Refining a nanobody against a Staphylococcus aureus helix-turn-helix domain

The starting design is a nanobody with this sequence: QVQLVESGGGLVQAGDSLRLSCAASGRTFNIYADGWFRQALGKEREFVAVIYWSGGRTYYTDSVKGRFTISRDNAKNTVYLQMNSLKPEDTAVYYCARALEPPKGKSGPIKSFDYWGQGTQVTVSS

Its target is the AraC/XylS-type domain of an uncharacterized S. aureus transcriptional regulator: NQVCDYIELHFHEDLSLSELSEYVGWSESHLSKKFAESLGVGFQHFLNTTRIEHAKLDLTYTDEMITDIALQNGFSSAASFARTFKHITHQTPKQYRGD

Predicted structure:
Amino acid sequence: NQVCDYIELHFHEDLSLSELSEYVGWSESHLSKKFAESLGVGFQHFLNTTRIEHAKLDLTYTDEMITDIALQNGFSSAASFARTFKHITHQTPKQYRGD
Amino acid sequence: QVQLVESGGGLVQAGDSLRLSCAASGRTFNIYADGWFRQALGKEREFVAVIYWSGGRTYYTDSVKGRFTISRDNAKNTVYLQMNSLKPEDTAVYYCARALEPPKGKSGPIKSFDYWGQGTQVTVSS
Repeated sequence: NQVCDYIELHFHEDLSLSELSEYVGWSESHLSKKFAESLGVGFQHFLNTTRIEHAKLDLTYTDEMITDIALQNGFSSAASFARTFKHITHQTPKQYRGD
Repeated sequence: QVQLVESGGGLVQAGDSLRLSCAASGRTFNIYADGWFRQALGKEREFVAVIYWSGGRTYYTDSVKGRFTISRDNAKNTVYLQMNSLKPEDTAVYYCARALEPPKGKSGPIKSFDYWGQGTQVTVSS
């Protein structure tokens, strides 16, 4: 939960497993194992899911450009965002918003 | 499972402030977001403000930005809407709402909310 709280505060940054392991004082191996055991997914998948959950809010409650939504939620590009969004939600961001 | 009761509405003059409260009872965790919506006579219910469960994200419809503030007191299980610089066009029944799950796309803000209060009337005279 310390881990999940940290991710909730820092998901929009270039957050790495290495950075998270330093924060909690665990090896990367141990942290990865805890992710698999407790959450059933890896770190990157959990981070991407967190980013997408916040992006859904932005898409629903604002008229911001897709490119801006991608960057403010921690994606390096609109393309990476769109691929991840579609992978997780089975819709493009444009489809999700109702364009 | 969840009951929402709004209070704090009333009749005020343009330029006045009001603070609406939404007391929630029943299950109070595993919540996605809380929101305020309003419905003026003869119009569709519209989104006013939403606060994400973490408190880190708030959203406002354009016409109220800078004037209204949504907040939540987790200890009291109460959501607030501070409404400043009220205008006659803010006249409406205001509804508190609680969502347990994220929006499902295309359905718009209203359909993502599972629980609704009975509403409280706010009337702003010129």

Both chains are numbered sequentially, not by an antibody scheme. Every structure and binding effect here is computed rather than measured.

The binder's CDR2 lies against target E8, H54, L57 and D58, and its CDR1 touches target E53 and L57. Binder F47, V50, Y59 and P109 gather around target Y61, while CDR3 reaches target T60 and Y96. Each trial makes substitutions in the best binder so far, called the parent sequence.

How do P102I, G105S and P109V alter the interaction? Binder P102 grazes target E53 and K56, G105 grazes target Y96, and P109 rests on target Y61. The predicted interaction is greatly diminished, and no reliable pose emerges. Replacing two prolines and a glycine may disturb the shape of CDR3, though no single substitution can be blamed.

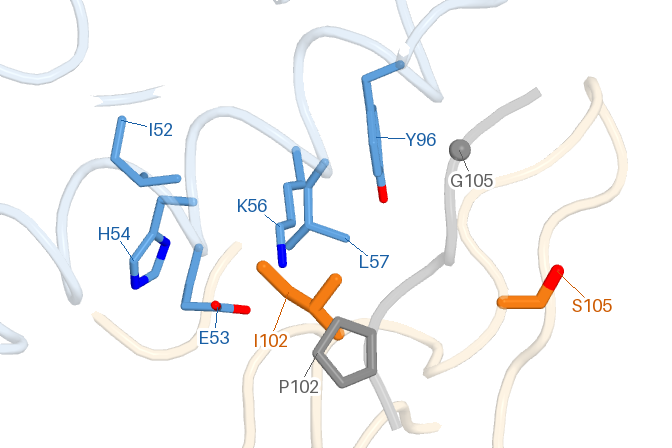
P102I and G105S near target E53, K56 and Y96, with old side chains gray, new ones orange and target residues blue. Only one of the repeated predictions is pictured each time, with dashes for its possible hydrogen bonds; only those that persist from model to model count as bonds in the text.

Binder F113 only brushes target Y61. Does F113H leave the target bound more firmly than the parent sequence does? No, less firmly, by prediction, and with no dependable pose. So light a contact does not explain the loss, but the nonpolar ring may help support CDR3.

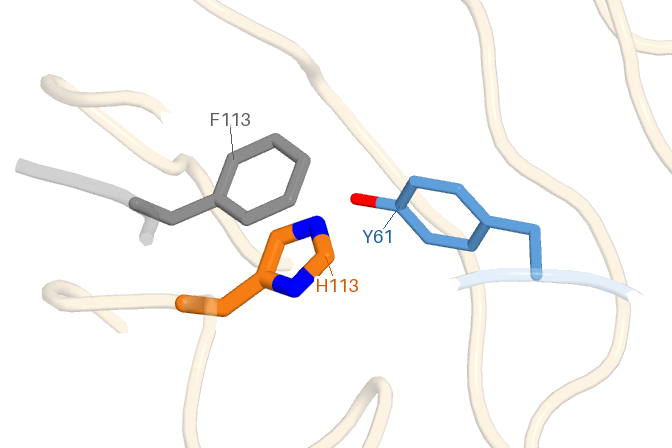
F113H beside target Y61.

Is binding preserved, improved or reduced following A33I, R57K and K104P? Binder A33 has no steady contact, and K104 skims target Q91 and Y96. Binder R57 lies against target H54, forms a salt bridge with D58 and hydrogen-bonds to N73. Predicted binding improves, and this variant becomes the parent sequence. Binder K57 keeps the arginine's contacts, I33 meets target L57, and P104 lightly touches target T60 and Y96. Binder P102 also settles onto target K56 and L57, while Y32 leaves that leucine. Better nonpolar packing and a stiffer loop may both contribute.

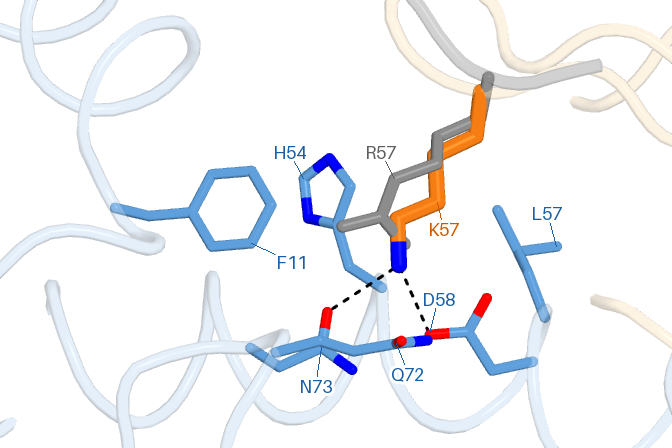
R57K among target H54, D58 and N73.

Binder Y52 covers target H54 and L57, while Y59 spans target L57, D58, Y61 and T62, hydrogen-bonding to the side chain and backbone of D58. What do Y52R and Y59H do to the interaction? It is predicted to diminish. Binder R52 gains a salt bridge with target E8, but H59 loses the bond to the D58 backbone, K57 releases target N73, and P102 leaves target K56 and L57. The new charge pair apparently cannot offset these losses.

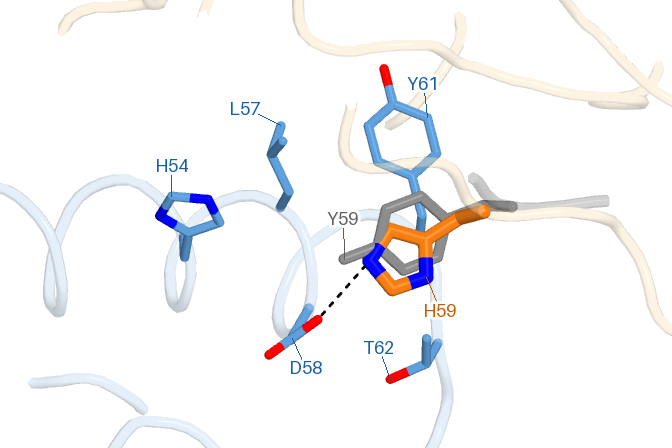
Y59H beside target L57, D58, Y61 and T62.

Binder P104 sits at the edge of target T60 and Y96. Is the target held more firmly after P104I? No, the modelled hold is weaker. The isoleucine only grazes target Y96, and binder P109 loses a backbone hydrogen bond to target Y61. Proline's value here probably lies in shaping the loop.

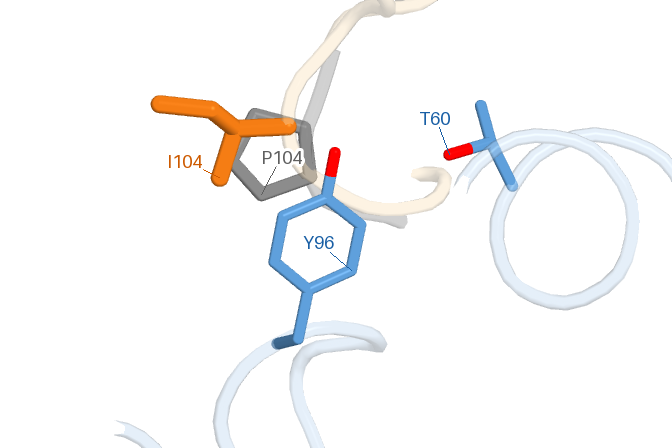
P104I near target T60 and Y96.

Does Y59R preserve, improve or reduce binding? The binder's tyrosine touches target L57, D58, Y61 and T62 and hydrogen-bonds to D58. Predicted binding is sharply reduced, with no credible pose. Arginine could in principle pair with the aspartate, but it probably cannot replace a flat ring across this partly nonpolar patch.

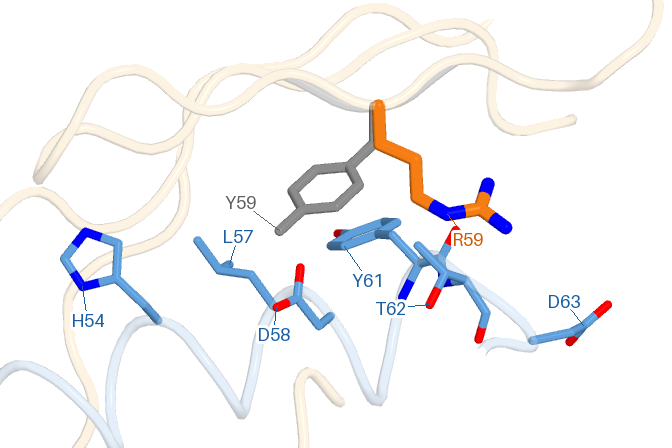
Y59R overlaid on the parent pose, near target L57, D58, Y61 and T62.

Binder V50 packs against target Y61, which F113 also brushes. How do V50D and F113L affect the interaction? It is greatly weakened in the prediction, and no pose is trustworthy. Burying a charge beside the aromatic ring is probably costly, although the leucine may share the blame.

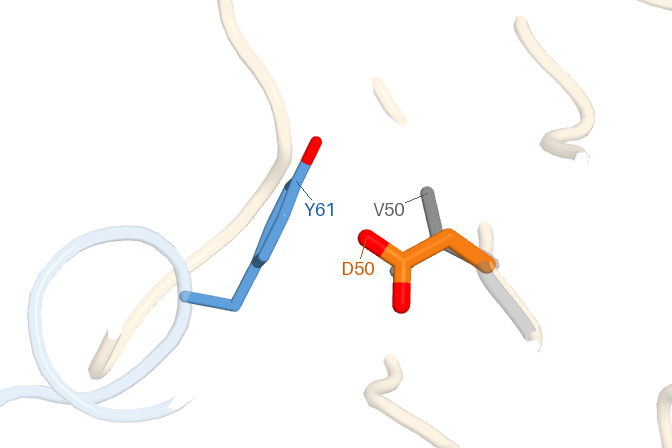
V50D overlaid on the parent pose, beside target Y61.

Do K106R and S107G give a firmer hold? In the parent sequence, K106 makes a backbone hydrogen bond with target R97 and touches G98, while S107 has no lasting contact. Yes, the computed hold is firmer, and both substitutions are carried forward. Binder R106 forms salt bridges with target D63 and D99 and keeps the backbone bond, despite the like charge of R97. Binder G107 bonds to target T60, backbone to backbone. Arginine's broad charged tip and glycine's flexibility plausibly work together.

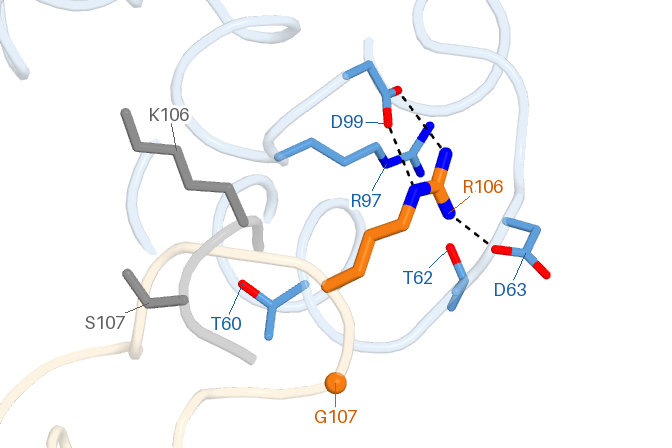
K106R and S107G near target T60, D63, R97 and D99, with the old binder overlaid on the new pose.

Binder R106 now pairs with target D63 and D99. Is binding maintained, improved or reduced by R106E? It is predicted to fall steeply, and no convincing pose is found. The reversed charge likely turns attraction to both aspartates into repulsion.

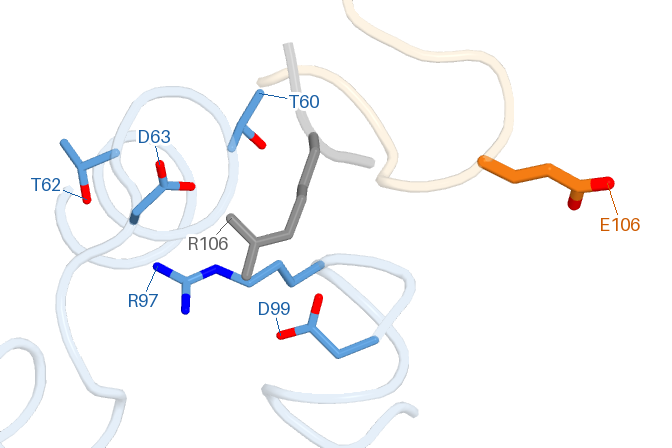
R106E overlaid on the parent pose, near target D63, R97 and D99.

How do V50N and P102K change the interaction? Binder V50 touches target Y61, while P102 rests on target K56 and L57 and hydrogen-bonds through its backbone to Y96. The modelled interaction is much diminished. The pose shifts, and binder N50 and F47 both lose target Y61. Binder K102 keeps the backbone bond but moves to target T60. Both sites seem to suit compact nonpolar residues, though their effects cannot be separated.

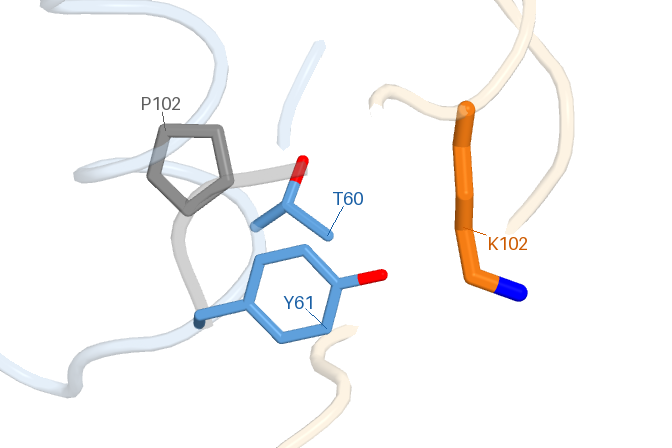
P102K near target T60 and Y61, with the old binder overlaid on the new pose.

Binder R106 bridges target D63 and D99, and G107 bonds to the backbone of target T60. Is the target bound more firmly with R106V and G107H? No, far less firmly, by prediction. Binder V106 merely skims target Q95, Y96 and G98, and H107 finds no steady partner. Losing the salt bridges and the backbone bond probably unfastens the loop.

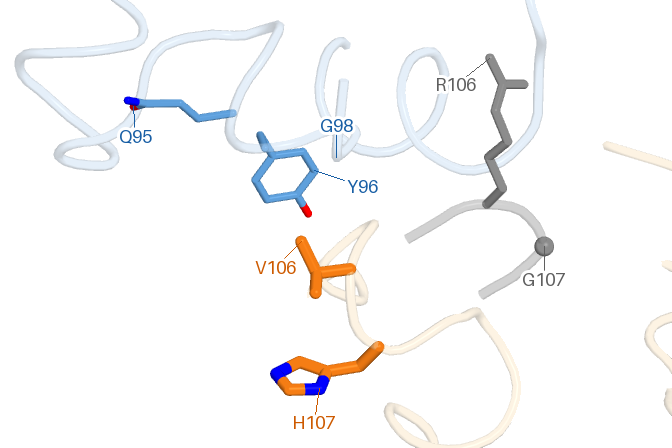
R106V and G107H near target Q95, Y96 and G98, with the old binder overlaid on the new pose.

Will G105S and G108R preserve, improve or reduce binding? Binder G105 shares a backbone hydrogen bond with target Y96, and G108 lightly touches target T60 and Y61. Computed binding is greatly reduced. Binder S105 loses that bond and only grazes target R97, while R108 makes no lasting contact. The turn may need backbone angles that favor glycine.

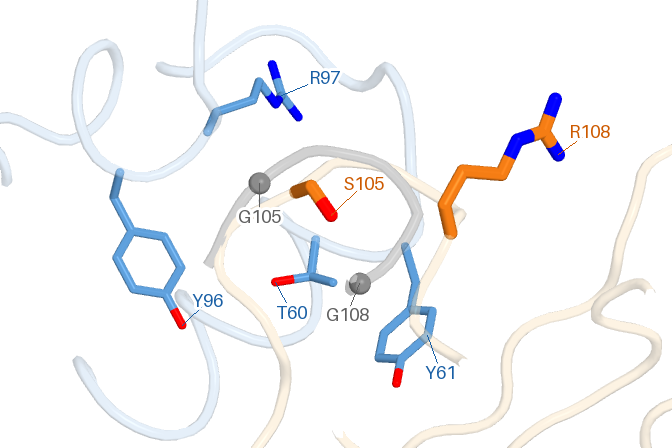
G105S and G108R near target T60, Y61, Y96 and R97.

Binder S54 hydrogen-bonds to target E8, K57 engages target H54, D58 and N73, and G107 bonds to target T60. How do S54L, K57S and G107A alter the interaction? The predicted interaction is much weaker. Binder L54 touches target E8 without bonding, S57 makes only a hydrogen bond to target H54, and A107 loses contact. Several polar links vanish together, so the cause is probably shared.

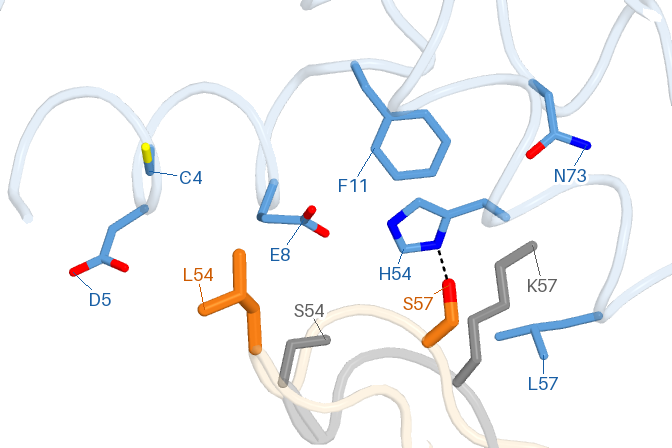
K57S and S54L near target E8, H54 and N73.

Do Y52R, K57S and R106K tighten the hold? Binder Y52 covers target H54 and L57, K57 pairs with target D58, and R106 pairs with target D63 and D99. No, the hold is predicted to loosen. Binder R52 gains a salt bridge to target E8 and a hydrogen bond to H54, but S57 and K106 reach none of the aspartates. Those lost pairings likely outweigh the gains.

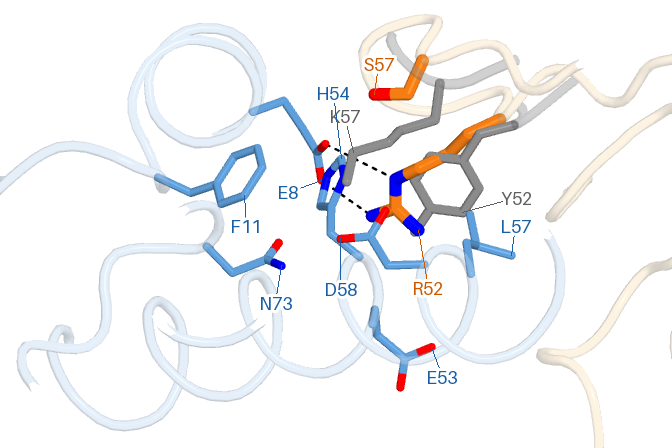
Y52R and K57S near target E8, H54, L57 and D58.

Binder Y59 hydrogen-bonds to target D58, P104 rests on target Y96, and R106 bridges target D63 and D99. Is binding kept, improved or reduced following Y59F, P104A and R106Y? It is heavily reduced in the model. Binder F59 still covers target L57, Y61 and T62 but, lacking a hydroxyl, loses D58. Binder A104 and Y106 only brush target Y96. Any of these losses could contribute.

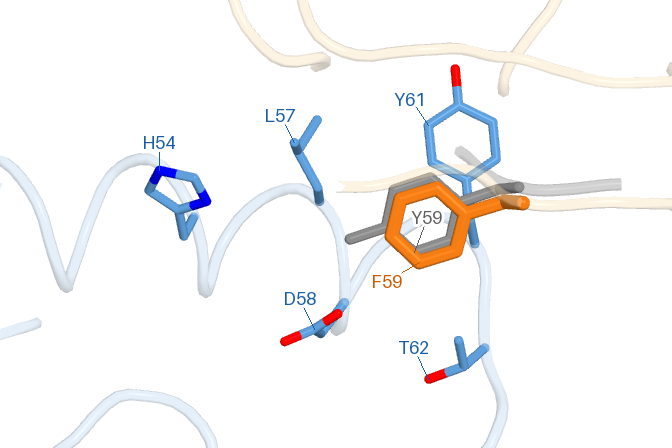
Y59F beside target L57, D58, Y61 and T62.

What does S54D do to the interaction? The binder's serine touches and hydrogen-bonds to target E8. The computed interaction is diminished. The aspartate puts a negative charge beside that glutamate, and repulsion is the likely cause. Binder P102 also loses its contacts, while Y32 gains some with target E53 and L57.

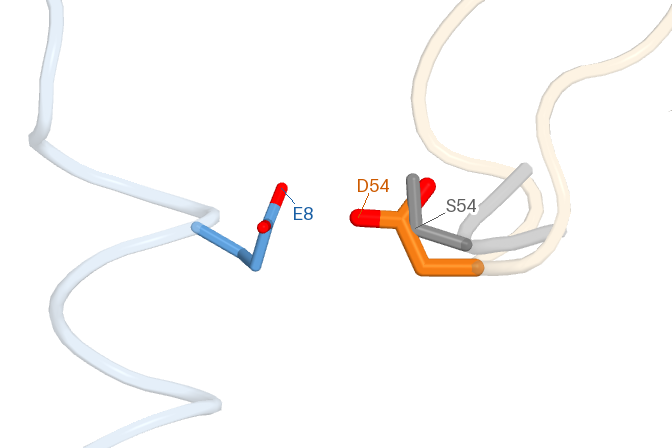
S54D beside target E8.

Binder Y52 lies against target H54 and L57. Does Y52G leave the target more firmly bound? Yes, more firmly, by prediction, and the variant becomes the parent sequence. The glycine scarcely touches target L57, but binder W53 takes over from S54 in hydrogen-bonding to target E8. Binder W53 and I31 also both pack against target E53. Removing the ring probably lets its neighbors settle closer.

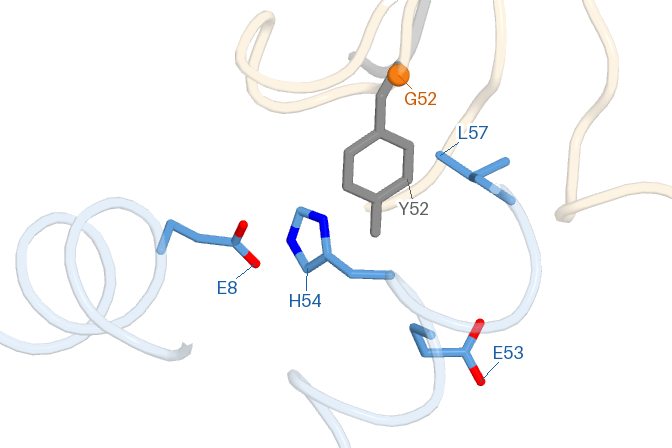
Y52G near target E8, E53, H54 and L57.

Is binding preserved, improved or reduced by W53K and P104I? Binder W53 bonds to target E8 and covers E53, H54 and L57, while P104 rests on target Y96. Predicted binding is greatly reduced. The pose shifts, and binder K53 forms a salt bridge with target E53 but leaves H54 and L57, while I104 loses contact. P104I was already unfavorable alone, so the missing tryptophan may be only part of the explanation.

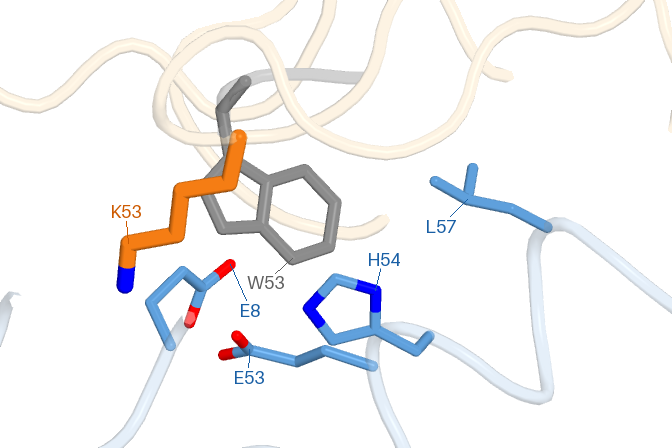
W53K near target E8, E53, H54 and L57.

The best design carries A33I, Y52G, R57K, K104P, K106R and S107G. It is predicted to bind far better than the starting design, with moderate confidence in its interface. Its sequence is: QVQLVESGGGLVQAGDSLRLSCAASGRTFNIYIDGWFRQALGKEREFVAVIGWSGGKTYYTDSVKGRFTISRDNAKNTVYLQMNSLKPEDTAVYYCARALEPPPGRGGPIKSFDYWGQGTQVTVSS

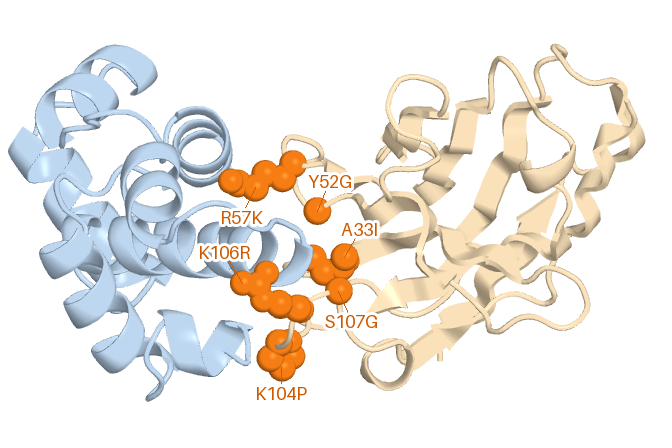
The final complex, with the target pale blue, the binder pale orange and side chains that differ from the start as orange spheres.

The predictions favor nonpolar and aromatic cover for target L57 and Y61, supplied by binder I33, F47, V50, W53, Y59 and P102, with glycine at binder position 52 apparently making room. They favor positive or hydrogen-bonding partners for the target's acidic residues: binder K57 and Y59 for D58, R106 for D63 and D99, and W53 for E8. In CDR3, they favor prolines at 102 to 104 and glycines at 105, 107 and 108, in a loop whose backbone bonds to target T60, Y96 and R97, though most of these were tested only in combination or not at all. They disfavor negative charges at binder positions 54 and 106, polar residues at 50 and 113, replacing Y59, and gaining a salt bridge at the expense of established contacts.